# A nanobody against a LytR/AlgR family response regulator

The target was a LytR/AlgR family response regulator transcription factor from Aliarcobacter.

Target sequence: MNLKKILQRISIYKEEKNISKKILGKVSDKIYLVETDEIFYIKADLDEIIIRTKDNFVYAKKKIGDIEEILKDKNFFRVHRSYIVNVDKIKSIKSIEQSKLEIFFNGIDEFIVSSKDGAKDFREYLDKKSI

Starting nanobody, numbered sequentially along its chain: QVQLVESGGGLVQTGDSLRLSCAASGRTSSILRMGWFRQAPGKERELVAAINSGGGSTYYADFAKGRFTISRDNAKNMLYLRMSSLKPEDTAVYYCAALASDGALYGDNEFNYWGQGTQVTVSS

All structures and outcomes here were computed rather than measured, so experiments might show different effects on binding.

## The CDR2 and CDR3 loops

We began with G55D and D108E, which the calculation strongly disfavored. In CDR2, G55 had only grazed the target, while in CDR3, D108 had formed a salt bridge with target R81 and a hydrogen bond to target S82. The variant had no reliable pose. Perhaps the new aspartate repelled target E48, or the longer glutamate no longer fitted.

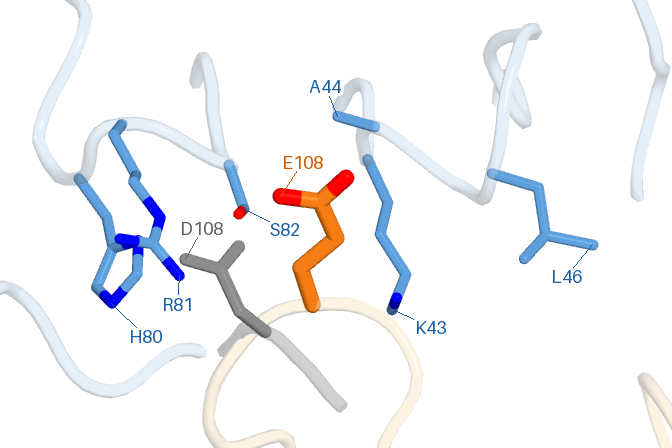
D108E near target H80, R81 and S82, with the old side chain gray, the new one orange and target residues blue. The close-ups each come from a single predicted structure, whose polar contacts are dashed; only those that persist from model to model count as bonds in the text.

Next came S57A with Y106G, and the calculation was about indifferent. A57 still packed against target L46 and E48 but lacked serine's hydrogen bond. Position 106 gave up its backbone bond to target H80 and its packing on V113, yet neighboring G107 gained backbone bonds to both, possibly compensating. We kept the starting design.

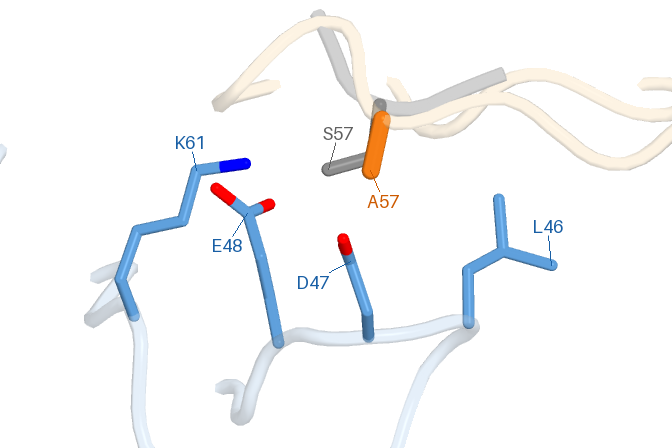
S57A beside target L46, D47 and E48.

N52R with G103N underperformed badly in silico. In CDR2, R52 turned a hydrogen bond with target E48 into a salt bridge, which sounds attractive. But binder S57 lost its packing, and N103 lost the backbone hydrogen bond to target F111. Those losses may have outweighed the new charge pair.

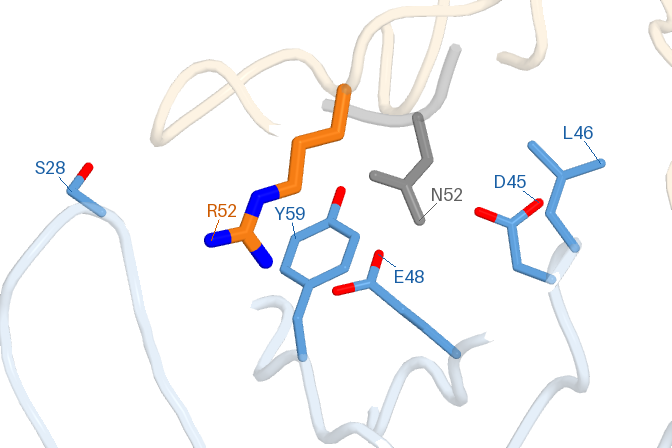
N52R with target D45, E48 and Y59.

G103R with Y106I was also disfavored by the calculation, though less severely. I106 still rested on target V113, but the backbone bonds from 103 to target F111 and from 106 to target H80 disappeared. This suggested that the placement of CDR3's main chain mattered.

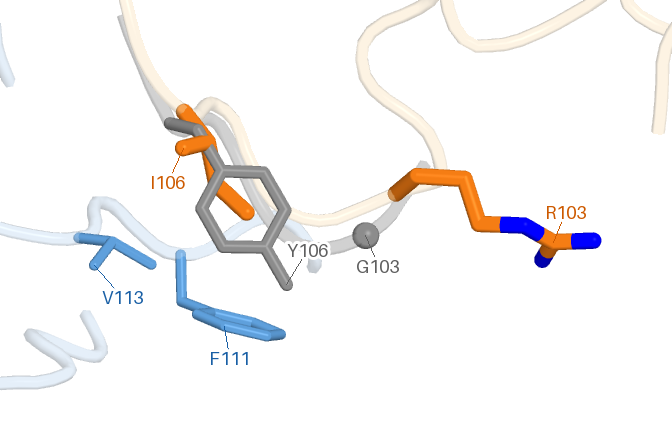
Y106I and G103R with target F111 and V113.

I51L with G107A outperformed the starting design in silico. Position 51 hardly touched the target either way. G107 had also made little contact, whereas A107 packed against target H80, Y83 and S114 and formed backbone hydrogen bonds to H80 and V113. A methyl group may have settled the loop here, even though binder D108 lost its bonds to target R81 and S82. Both mutations were carried forward.

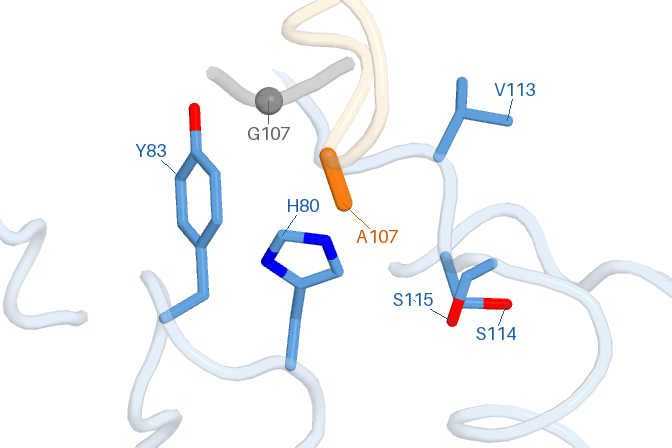
G107A among target H80, Y83, V113 and S114.

## CDR1 and CDR3 along the target's strands

Against this new best design so far, R33A with Y106T was heavily disfavored by the calculation, and no dependable pose emerged. In CDR1, R33 had formed a salt bridge with target D45, despite lying near the like charge of target K43. Since Y106 had already been replaced without losing the pose, the missing arginine was the likelier cause.

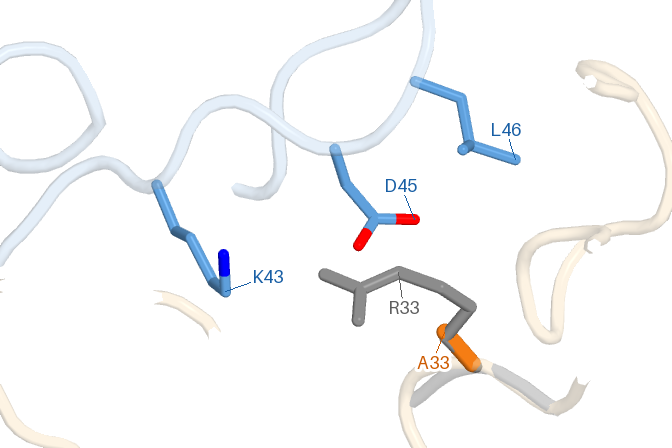
R33A laid onto the earlier design's pose, near target K43, D45 and L46.

Y59I in the binder's CDR2, together with L105V, underperformed by a wide margin in silico. I59 gained packing on target L46, and V105 touched more residues than leucine had. However, the backbone bonds from 105 to target V113 and from A107 to target H80 were lost, while the loop bonded to target Y83 instead. The extra contacts apparently could not pay for that rearrangement.

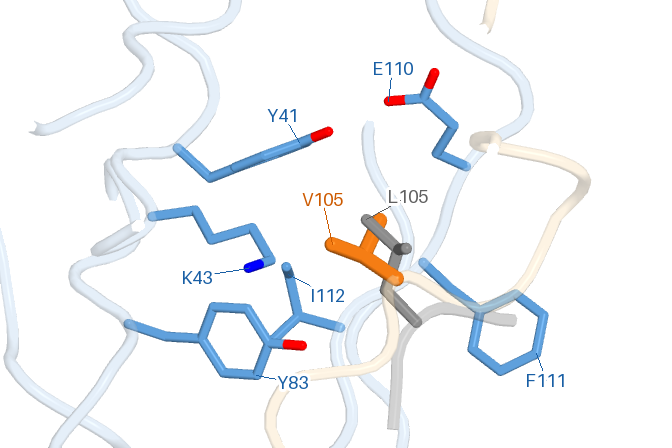
L105V among target Y41, Y83, F111 and I112.

The calculation strongly disfavored L32R with Y106F, leaving no trustworthy pose. In CDR1, L32 had packed on target I50 and F57. Putting a charge on that hydrophobic patch was plausibly more disruptive than removing the hydroxyl at 106.

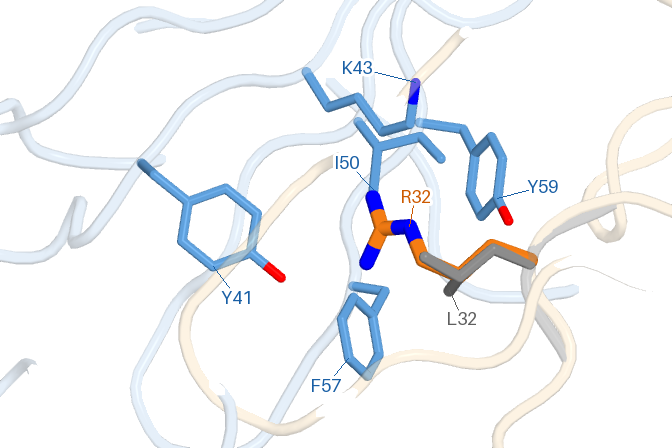
L32R laid onto the earlier design's pose, near target I50, F57 and Y59.

R33I with S101G likewise fell far short in silico, without a convincing pose. Isoleucine could not pair with target D45, and glycine removed the CDR3 side chain that had rested on target F57 and E110. Either loss could have been responsible.

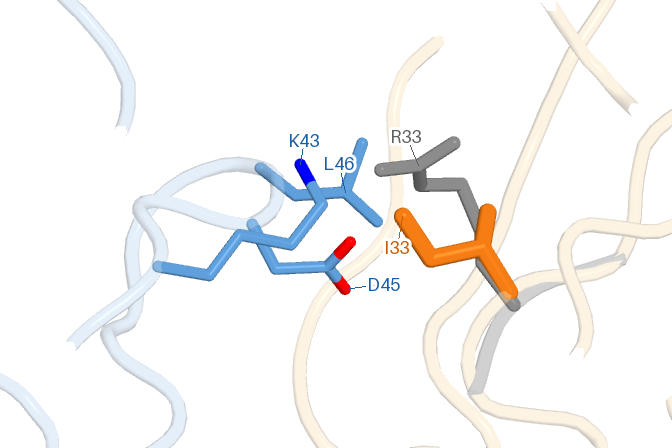
R33I laid onto the earlier design's pose, near target K43, D45 and L46.

G103W with L105S was sharply disfavored by the calculation, and its pose was uncertain. Both positions had made backbone bonds to target F111, and L105 had also bonded to target V113 and packed on Y41. A bulky indole and a small polar serine may have unsettled this strand-like pairing.

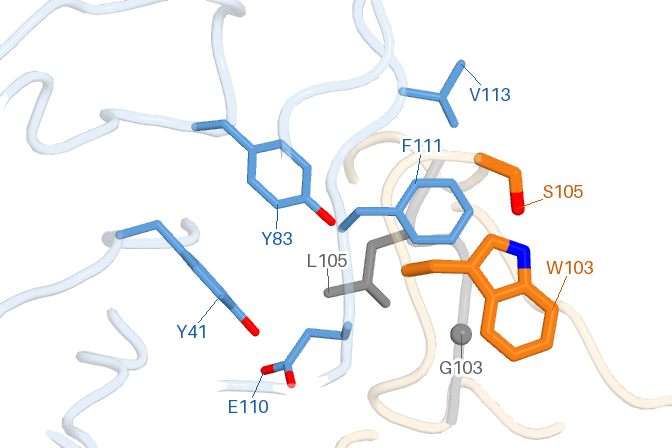
L105S and G103W laid onto the earlier design's pose, near target Y41, F111 and V113.

The combination T58I, L99F, S101V and G103R outperformed the best design so far in silico. In CDR2, I58 remained peripheral. In CDR3, F99 and V101 kept their predecessors' partners, target K43 for the first and target F57 and E110 for the second, while offering more nonpolar surface. This time R103 retained the backbone bond to target F111 and packed on it too, so its effect seemed to depend on context. All four were carried forward, and none could be credited alone.

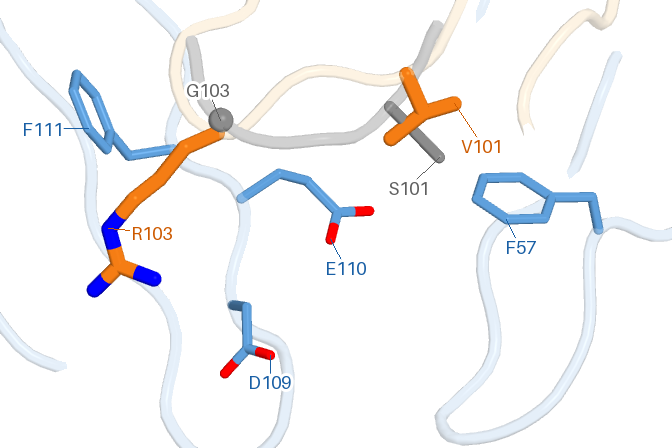
S101V and G103R with target F57, D109, E110 and F111.

R33L with G55Q underperformed severely in silico against that updated design, with no reliable pose. Leucine might have preserved R33's packing on target L46, but not its salt bridge to D45. Glutamine also added bulk where G55 had skimmed target K26, E48 and Y59.

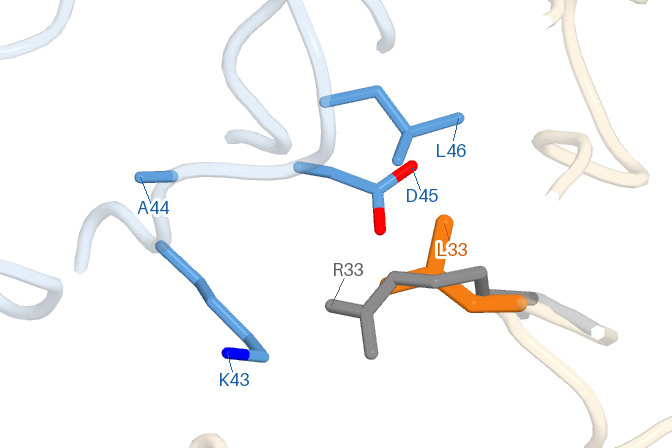
R33L laid onto the earlier design's pose, near target K43, D45 and L46.

L32F with D108Q was strongly disfavored by the calculation, again without a dependable pose. Phenylalanine was still hydrophobic but may have been the wrong shape for target I50 and F57. Glutamine lengthened and neutralized D108, which by then had been hydrogen bonding to target H80 and packing on S115.

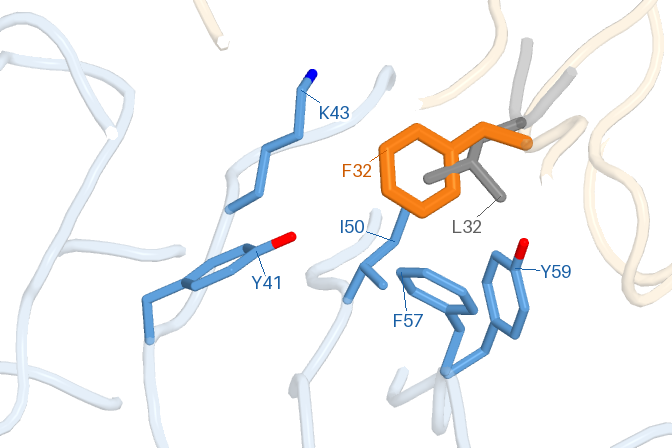
L32F near target I50, F57 and Y59.

Together, G55A, V101D, R103N and L105I greatly underperformed in silico, and the pose was unresolved. D101 put a negative charge where valine had met target F57 and the acidic E110, making it a natural suspect. But the variant also shortened the side chain lying on target F111, reshaped the one on I112 and removed a flexible CDR2 glycine.

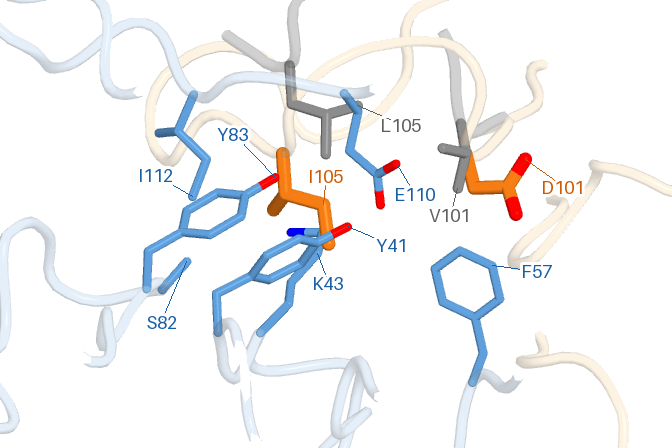
L105I and V101D laid onto the earlier design's pose, near target F57, Y83, E110 and I112.

## The acidic patch and the interface rim

R33E with N52F was heavily disfavored by the calculation and gave no credible pose. R33 had paired with target D45, and N52 had hydrogen bonded to target D45 and E48. The variant offered these acids another acid and a ring unable to donate such bonds, a likely mismatch on both counts.

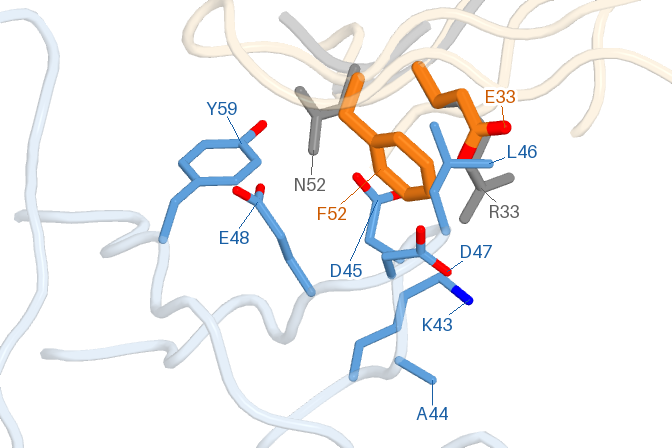
N52F and R33E laid onto the earlier design's pose, near target D45, E48 and Y59.

A50V with E110P underperformed in silico. The binder's own E110, in CDR3, had formed a salt bridge with target K43 and a hydrogen bond to target S82, and proline kept neither. In CDR2, V50 made no lasting contact, and binder S57 lost its hold on target E48. Both loops thus gave up polar contacts, which may explain the decline.

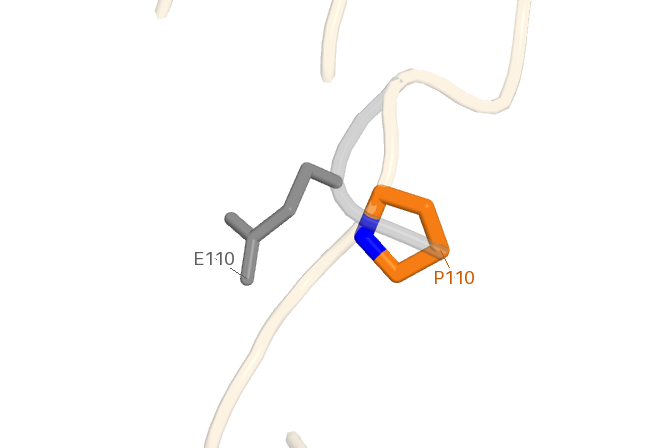
The binder's E110P, with the old binder laid onto the new pose and no target residue close enough to draw.

G56E with L105I was favored by the calculation over the best design so far. G56 had made no consistent contact, but E56 packed against target K26 and formed a salt bridge with it. New backbone bonds linked CDR2 to target E48 and Y59. Meanwhile, I105 traded target Y41 for Y83 and, unlike the earlier valine, kept the backbone bonds to both F111 and V113. The added CDR2 contacts plausibly drove the gain, although the mutations were not separated. Both were kept.

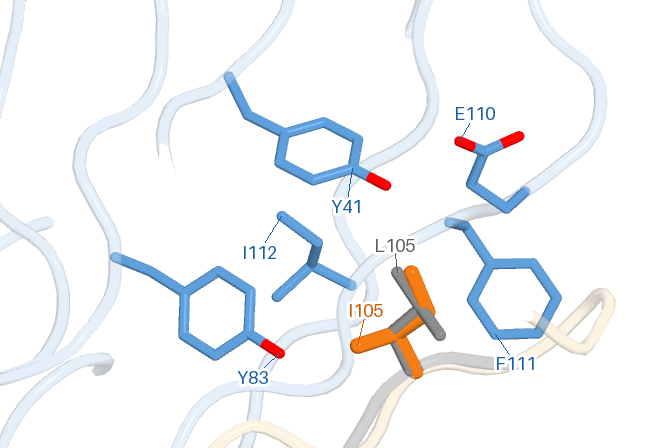
L105I among target Y41, Y83, F111 and I112.

## What this target wants from a binder

That variant was the best overall, carrying I51L, G56E, T58I, L99F, S101V, G103R, L105I and G107A. It had a confidently predicted interface and far outperformed the starting nanobody in silico.

Final sequence: QVQLVESGGGLVQTGDSLRLSCAASGRTSSILRMGWFRQAPGKERELVAALNSGGESIYYADFAKGRFTISRDNAKNMLYLRMSSLKPEDTAVYYCAAFAVDRAIYADNEFNYWGQGTQVTVSS

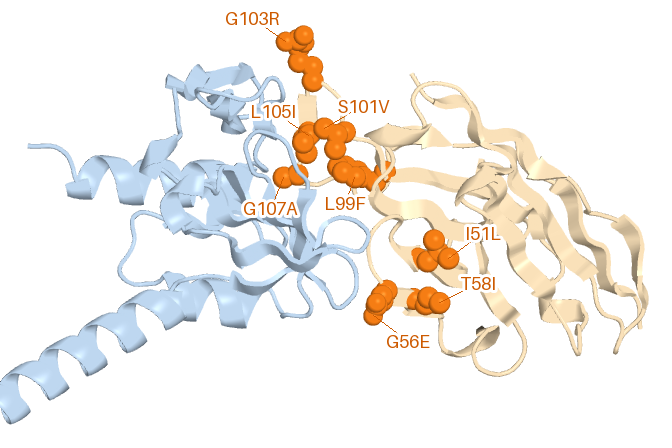
The final complex, with the target pale blue, the binder pale orange and side chains that differ from the start as orange spheres.

The predictions favored a CDR3 whose backbone paired with target F111 and V113 through positions 103, 105 and 107. Its side chains were best as leucine or isoleucine at 105 against target I112, alanine at 107 against target H80 and Y83, and valine at 101 against target F57. F99 and R103 added packing on target K43 and F111, respectively. Binder D108 and E110 suited the polar region around target H80 and R81.

In CDR1, the predictions favored leucine at 32 on target I50 and F57, and arginine at 33 facing target D45. In CDR2, they favored the hydrogen bond donor N52 beside target D45 and E48, and glutamate at 56 to reach target K26.

What they disfavored was losing CDR3's backbone bonds without replacement, or presenting acids to the target's acidic residues. Every variant that replaced binder L32, R33, G55 or D108 also lost a reliable pose. Those mutations always came with others, so this was a reason for caution at each position, not proof that each was essential.